# Fitting a nanobody around a phenylalanine on a BON domain

A phenylalanine juts from a helix of this BON domain protein from Rosistilla, right beside a tyrosine. The starting nanobody gathers all three of its binding loops, the CDRs, and part of its framework around that ring.

Target sequence: MITETFATQIDNEPLQIRVDSVIRQHPHLRGMGIRPHAEGQNVVLSGTVRSYFIKQMAQEAVRSVPGADRVDNQIEVHW

Starting nanobody: QVQLQESGGGLVQAGGSLRLSCAASGTTFSILEMGWYRQAPGKEREFVATISRRRDTLYADSVKGRFTISRDNAKNTVYLQMNSLKPEDTAVYYCAVIIKRGGPSMYWGQGTQVTVSS

Co-folded model of the target and the binder:
Amino acid sequence: MITETFATQIDNEPLQIRVDSVIRQHPHLRGMGIRPHAEGQNVVLSGTVRSYFIKQMAQEAVRSVPGADRVDNQIEVHW
Amino acid sequence: QVQLQESGGGLVQAGGSLRLSCAASGTTFSILEMGWYRQAPGKEREFVATISRRRDTLYADSVKGRFTISRDNAKNTVYLQMNSLKPEDTAVYYCAVIIKRGGPSMYWGQGTQVTVSS
């Protein structure tokens, strides 16, 4: 739907704000240095975490956000 | 395929202890990480603890100091020693593992019930 690409205004926050909020409010993701970047309907996750569980949690948390059609998980795992 | 078998759940009084086990089978690939999540009725599933192949550990704040995670790499088995149990620890506990076959993938067990009575 062409009109959907520009109908972000109705009562939606930008995707970037919504994914930032999800990460910041998540009890196991906040403060971990995870950086989401939204571009259109794609979200790129970057940062370094200590656990693949945290990396996977970040992806699942962002995937649940409306408008995040694709998640590219570039988070690195270093013990 | 990948099979996860949890055991060790049950009913225990507050202040008591339980030890959960989870054996992973059905894969020739290395298990990078093993761990536990839990889900109480009406709540979202929450992270409990994880342990890497080199035995680095991470715990949720709510269980630090009371729960200890460990693993036996030869048996592909992860353990959760739960001490000083509280009623709020009541949940279904799920084993989870990360296996790398190309990229890392997470696999889940069926869960084991832990009930802590007051």
């Amino acid at each position: 739907m062409i009109t959907e690409t520009f109908a972000t205004q109705i009562d939606n926050e930008p995707l970037q704000i919504r994914v930032d909020s999800v990460i910041r409010q998540h009890p196991h993701l906040r403060g971990m240095g995870i950086r989401p970047h939204a571009e259109g309907q794609n979200v790129v996750l970057s940062g370094t975490v200590r656990s693949y569980f945290i990396k996977q949690m970040a992806q699942e948390a962002v995937r649940s956000v409306p408008g995040a059609d694709r998640v590219d998980n570039q988070i690195e795992v270093h013990w | 395929q990948v099979q996860l078998q949890e055991s060790g759940g049950g009913l225990v009084q507050a202040g008591g202890s339980l030890r959960l086990s989870c054996a992973a089978s059905g894969t020739t690939f290395s298990i990078l990480e093993m761990g536990w999540y839990r889900q109480a009725p009406g709540k979202e599933r929450e992270f409990v603890a994880t342990i890497s192949r080199r035995r680095d550990t991470l715990y949720a704040d709510s269980v630090k100091g009371r729960f200890t995670i460990s693993r036996d790499n030869a048996k592909n088995t992860v353990y959760l020693q739960m001490n000083s149990l509280k009623p709020e620890d009541t949940a279904v506990y799920y084993c989870a593992v990360i296996i790398k076959r190309g990229g890392p993938s997470m696999y889940w067990g069926q869960g084991t019930q832990v009930t802590v009575s007051s």

Every structure and binding outcome here comes from computation, with nothing measured in a lab. Residues are numbered sequentially along each chain, without an antibody numbering scheme.

The phenylalanine is the target's Phe53, and the binder surrounds it with Glu33, Tyr37, Phe47, Thr50, Ala96, Ile98 and Met106. The target's Tyr52 meets CDR1 and CDR3, while its Arg50 and Trp79 face CDR2. Each trial makes one or more replacements in the working design, meaning the best nanobody so far, and is compared with it.

## CDR1 and its neighbours around the aromatic pair

Q: What does G35Y do in CDR1?

A: It gives a poorer predicted binder. The binder's Gly35 only grazes the target's Phe53. A tyrosine could in principle offer ring-to-ring contact, but the variant cannot be placed reliably on the target. There may be no room for a ring here, and the glycine stays.

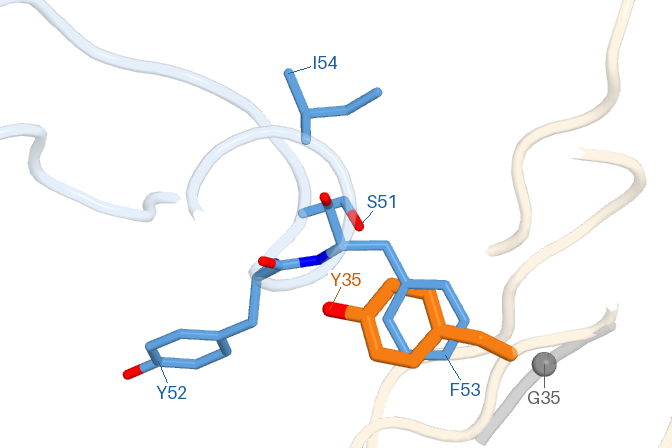
G35Y overlaid on the earlier pose, with the old residue in gray, the new side chain in orange and the target's Ser51, Tyr52, Phe53 and Ile54 in blue. Each close-up shows one of several predicted models, with close polar atoms joined by dashes; the discussion ignores those that don't recur across predictions.

Q: How does E33Y/L58S fare across CDR1 and CDR2?

A: It is predicted to bind far more weakly and is discarded. The binder's Glu33 hydrogen-bonds to the target's Ser51 and the backbone of Tyr52, and its Leu58 rests against the target's Ile54. Tyrosine cannot reproduce a carboxylate's geometry, and serine offers little nonpolar surface. Either loss could matter, and there is no dependable model of the new contacts.

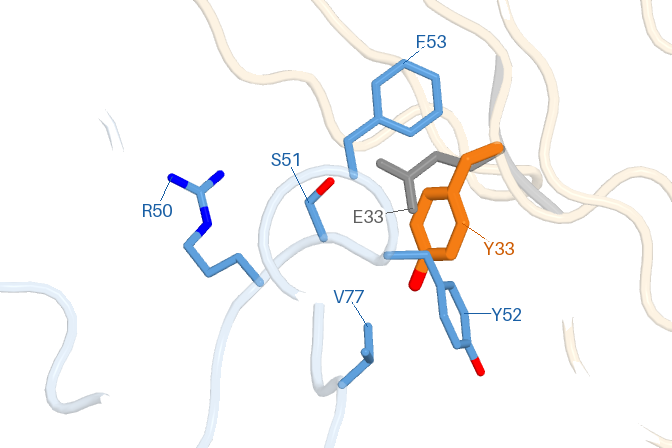
E33Y superimposed on the earlier pose, near the target's Arg50, Ser51, Tyr52 and Phe53.

Q: What happens with E33K/T50F/D56W/T57E?

A: The modelled interaction gets much weaker, so none of these is kept. Besides reversing the charge at binder position 33, the trial alters CDR2, where Thr50 touches the target's Phe53, Asp56 lies against its Trp79, and the backbone of Thr57 bonds to its Arg50. The new rings may crowd the site, though the variant's placement is too uncertain to tell.

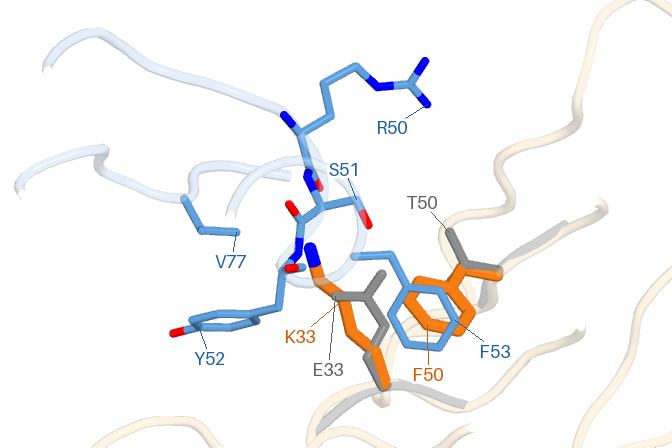
E33K/T50F laid over the earlier pose, beside the target's Arg50, Ser51, Tyr52 and Phe53.

Q: What is the effect of L32Y alone?

A: It underperforms in silico. Leu32 in CDR1 leans on the target's Tyr52, and with tyrosine in its place no trustworthy binding arrangement emerges. The larger, stiffer side chain may fit this spot less well, so leucine remains.

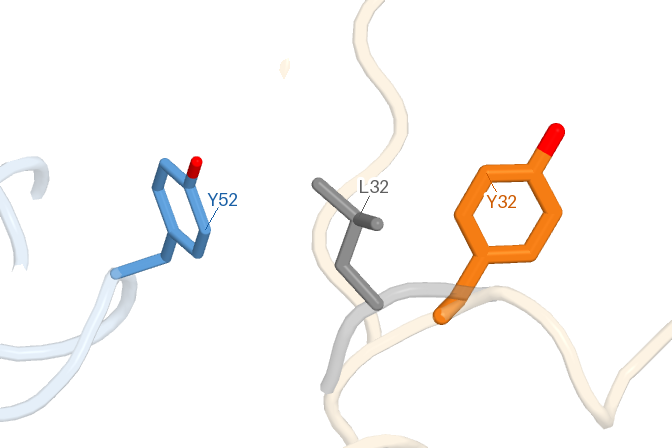
L32Y next to the target's Tyr52.

Q: Where does E33L/M34Y/D56Q/P104Y lead?

A: To a far poorer predicted binder, which is set aside. Leucine cannot make the side-chain hydrogen bonds of the binder's Glu33. Meanwhile Met34, which skims the target's Phe53, and Pro104, which meets its Tyr52, both become aromatic, and Asp56 loses its charge. With all three loops changed and no reliable complex, the blame cannot be divided.

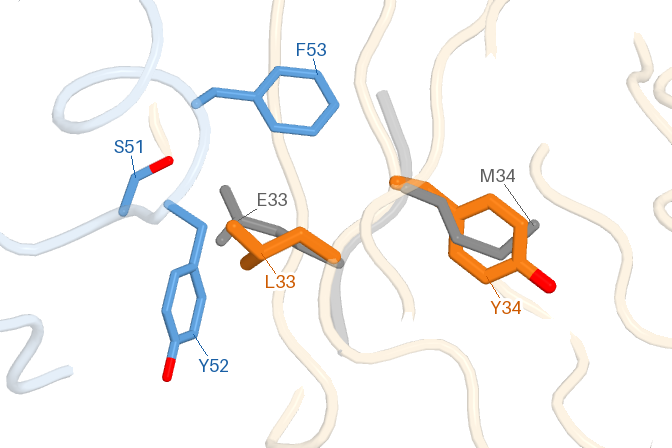
E33L/M34Y on the earlier pose, with the target's Ser51, Tyr52 and Phe53.

Q: How does E33Q/T50V/T57W/V97Y compare?

A: It is predicted to bind much more weakly, and the working design stands. Two replacements preserve shape while changing chemistry: the binder's Glu33 loses its charge and Thr50 its hydroxyl. The others add bulk at Thr57 and at Val97, which only just reaches the target's Phe53. The new contacts are unresolved, so lost polarity and crowding are both plausible causes.

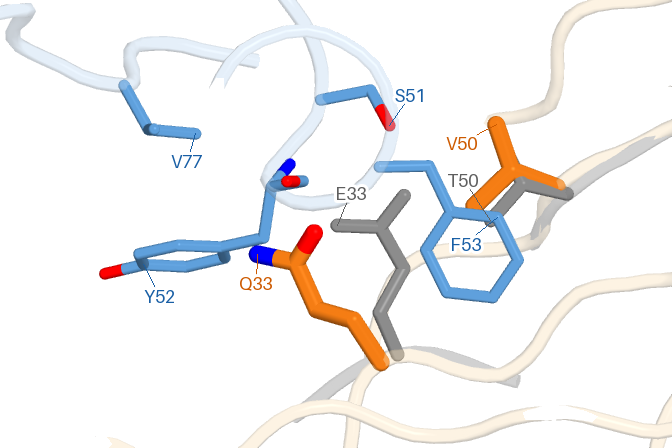
E33Q/T50V superimposed on the earlier pose, near the target's Ser51, Tyr52, Phe53 and Val77.

Q: What about E33D/D56S/T57V/L58K?

A: This set underperforms heavily in silico and is dropped. Aspartate keeps the charge of the binder's Glu33 but is one carbon shorter, so it may fall short of the target's Ser51 and Tyr52. However, the CDR2 residues contacting the target's Trp79, Arg50 and Ile54 change too, and no credible structure separates these effects.

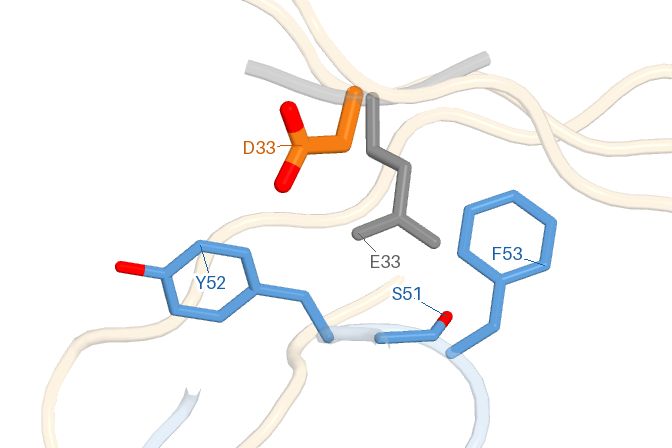
E33D overlaid on the earlier pose, facing the target's Ser51, Tyr52 and Phe53.

Q: What does G35M do?

A: The modelled interaction gets weaker, and the binder keeps Gly35. Methionine is more flexible than tyrosine, yet it also leaves the nanobody without a well-defined placement. Both results suggest that glycine's faint contact with the target's Phe53 does not signal space for a large side chain.

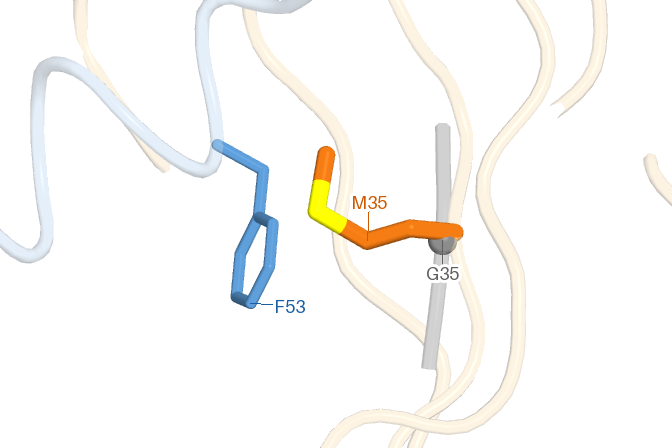
G35M beside the target's Phe53.

Q: How does the CDR1 pair L32I/E33I perform?

A: It is a much poorer predicted binder and goes no further. The first replacement reshapes a hydrophobic contact with the target's Tyr52, while the second puts hydrocarbon where the target offers hydrogen bonds. The new arrangement is uncertain, but every large drop so far involves losing the binder's Glu33, always alongside other changes.

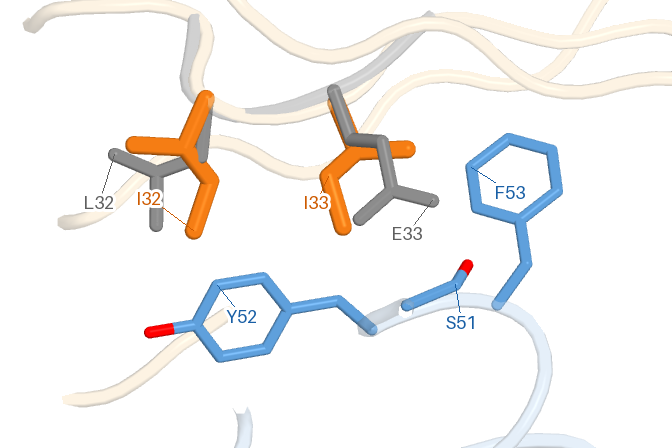
L32I/E33I laid over the earlier pose, with the target's Ser51, Tyr52 and Phe53.

## The flank formed by the target's Trp79 and Arg50

Q: What comes of L32P/S52N, in CDR1 and CDR2?

A: It is predicted to bind far more tightly and becomes the working design. Where the binder's Leu32 lay against the target's Tyr52, Pro32 lies against its Trp79. The binder's Ser52 had no lasting contact, and Asn52 just brushes that tryptophan. Proline may stiffen CDR1 and asparagine may help seat CDR2, but these modest contact changes do not fully explain so large a gain.

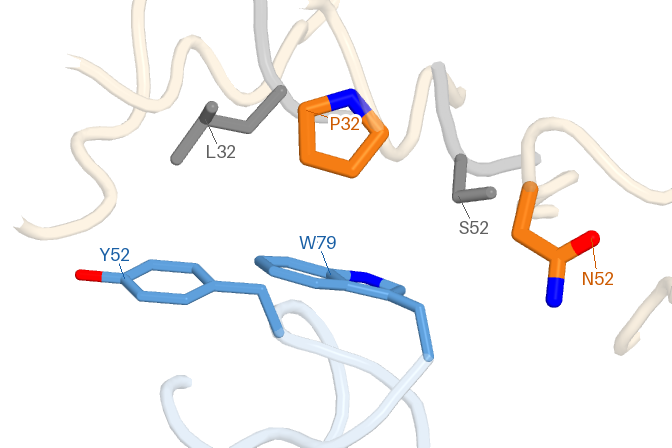
L32P/S52N with the target's Tyr52 and Trp79.

Q: What does L58K do by itself?

A: It outperforms the working design in silico and is carried forward. In place of leucine's contact with the target's Ile54, the binder's Lys58 runs along the target's Arg50 and Trp79 and hydrogen-bonds to the Trp79 backbone. Elsewhere, the target's Tyr52 gains contact with the binder's Pro32 and a hydrogen bond from its Lys100.

Lysine combines a long hydrocarbon stem with a bonding tip, which apparently outweighs having a positive arginine close by. L58K also appears in an earlier losing set, a reminder that a group's result can hide a useful member.

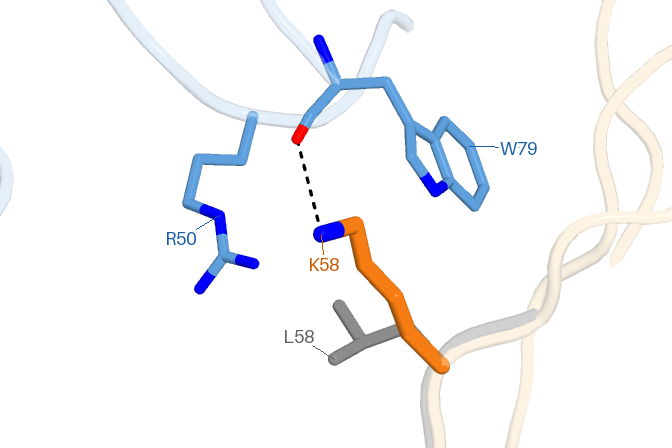
L58K near the target's Arg50 and Trp79, with the old binder overlaid on the new pose.

## CDR3 along the target's helix

Q: What follows from P32L/P104L?

A: The modelled interaction gets far weaker, so the working design is unchanged. Both of the binder's prolines touch the target's Tyr52, and Pro104 also meets the target's Gln56, bonding to it through the main chain. The variant has no dependable placement. Removing two prolines might loosen the loops in this sequence context.

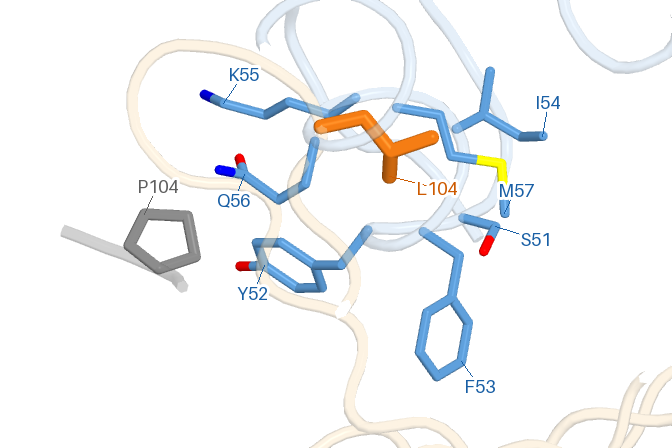
P104L on the earlier pose, along the target's stretch from Ser51 to Met57.

Q: What follows from S30I/P32L/I98V/P104L?

A: This is a better predicted binder, and all four replacements enter the working design. The binder's Leu32 holds the contact with the target's Tyr52. Leu104 keeps proline's contacts and backbone bond while reaching the target's Lys55. Val98 touches the target's Tyr52 and Phe53, as isoleucine did, and adds Gln56. The binder's Ile30, like the serine before it, makes no persistent contact, and its Lys100 loses the bond to the target's Tyr52.

Only S30I/I98V separates this trial from the previous one. Perhaps the smaller valine lets Leu104 settle against the helix, though an indirect effect of Ile30 cannot be excluded.

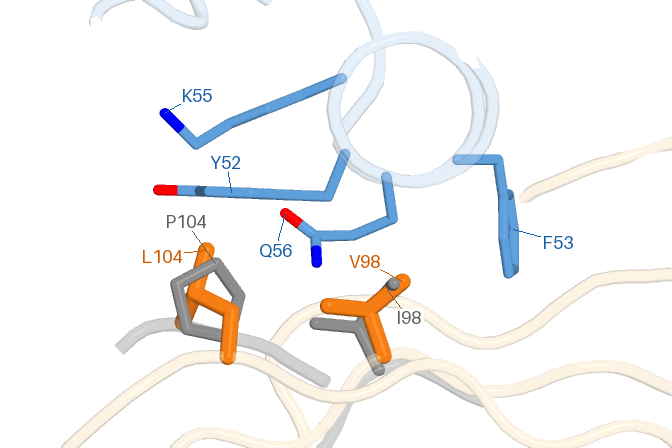
I98V/P104L against the target's Tyr52, Phe53, Lys55 and Gln56.

## Polar side chains in CDR1 and CDR2

Q: How does T50V/D56V fare in CDR2?

A: It is predicted to bind much more weakly and is not adopted. The binder's Val50 still meets the target's Phe53 and Trp79, and Val56 still meets that tryptophan. However, the binder's Glu33 loses its hydrogen bond to the target's Ser51 and gains one to the Phe53 backbone. One or both of the original polar residues may support the local geometry in a way that valine cannot.

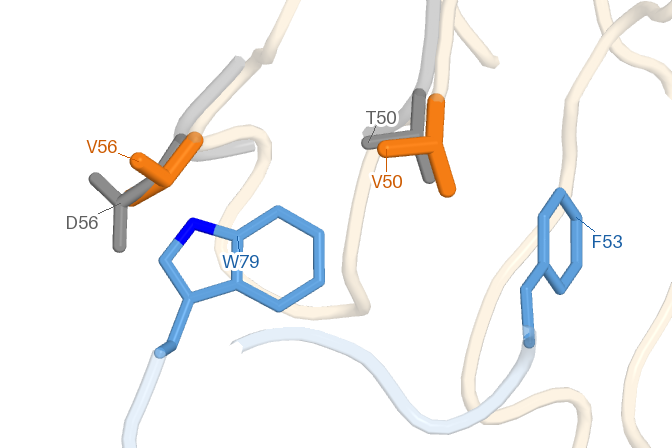
T50V/D56V beside the target's Phe53 and Trp79.

Q: What is the effect of E33Q on its own?

A: It underperforms in silico by a wide margin, so glutamate stays. The binder's Glu33 bonds to the target's Ser51 and Tyr52 backbone and also touches its Phe53 and Trp79. Gln33 holds no consistent contact, the nanobody shifts, and its Lys58 loses a bond that the working design makes to the target's Arg50 backbone.

This trial isolates position 33. A likely explanation is that the start of a helix, with its exposed backbone NH groups, favors a negative carboxylate over a neutral amide of similar size.

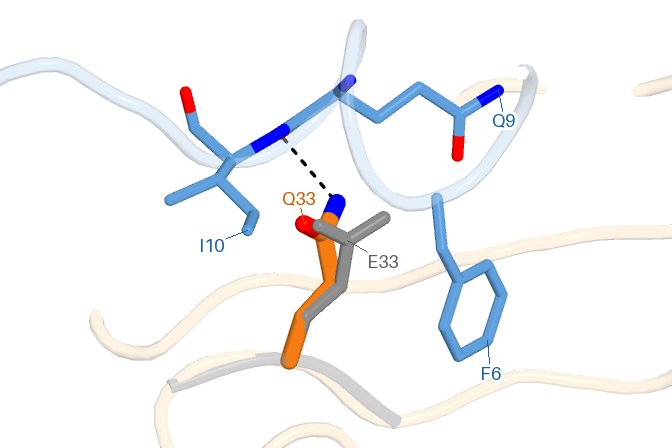
E33Q with the old binder laid onto the new pose, showing the target's Phe6, Gln9 and Ile10.

Q: What happens with L32V/M34I/K58Y/S105Y?

A: The result is a poorer predicted binder, which is not kept. The binder's Val32 retains contact with the target's Tyr52, and positions 34 and 105 remain marginal. Tyr58, however, only grazes the target's Trp79, giving up lysine's contact and backbone bond with Arg50. The binder's Thr50 also leaves the target's Phe53. A new salt bridge from the binder's Glu44 to the target's Arg30 seems insufficient to compensate, although no single replacement is isolated.

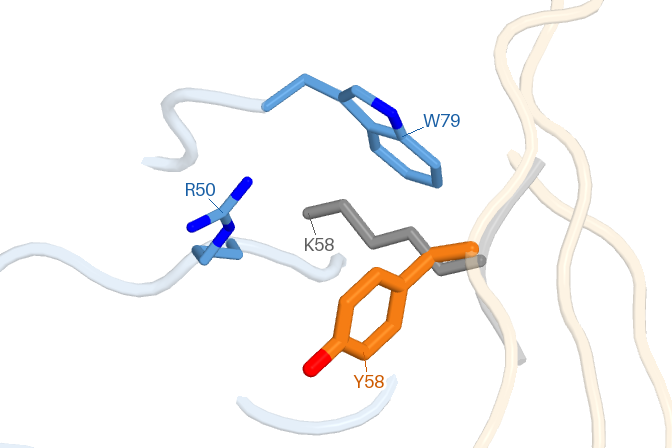
K58Y near the target's Arg50 and Trp79.

## The whole interface

The best design overall comes from the S30I/P32L/I98V/P104L trial. Because binder position 32 returns to leucine, it differs from the start by S30I/S52N/L58K/I98V/P104L. It is predicted to bind far more tightly than the starting nanobody, and its interface is modelled with confidence.

Final nanobody: QVQLQESGGGLVQAGGSLRLSCAASGTTFIILEMGWYRQAPGKEREFVATINRRRDTKYADSVKGRFTISRDNAKNTVYLQMNSLKPEDTAVYYCAVVIKRGGLSMYWGQGTQVTVSS

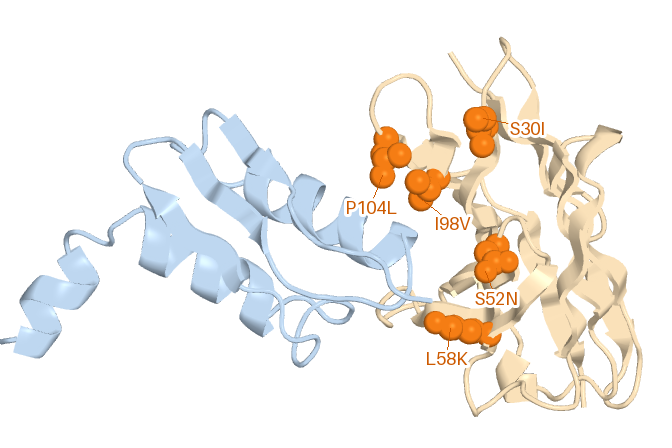
The final complex, with the target in pale blue, the binder in pale orange and the side chains that differ from the start as orange spheres.

The predictions favor a glutamate at binder position 33, bonded to the target's Ser51 and Tyr52 backbone. Around it they favor a largely hydrophobic surface, with the binder's Tyr37, Ala96, Val98 and Met106 enclosing the target's Phe53. Leucines at 32 and 104 suit the target's Tyr52, but as a pair they help only in the company of S30I/I98V. Facing the target's Trp79, the preferred side chains are polar: the binder's Thr50, Asn52 and Asp56, plus a Lys58 long enough to lie along the surface and bond to the target's backbone.

The predictions argue against large side chains at binder position 35, tyrosine at 32, and valines at both 50 and 56. Above all, they argue against giving up Glu33, even for something as similar as glutamine.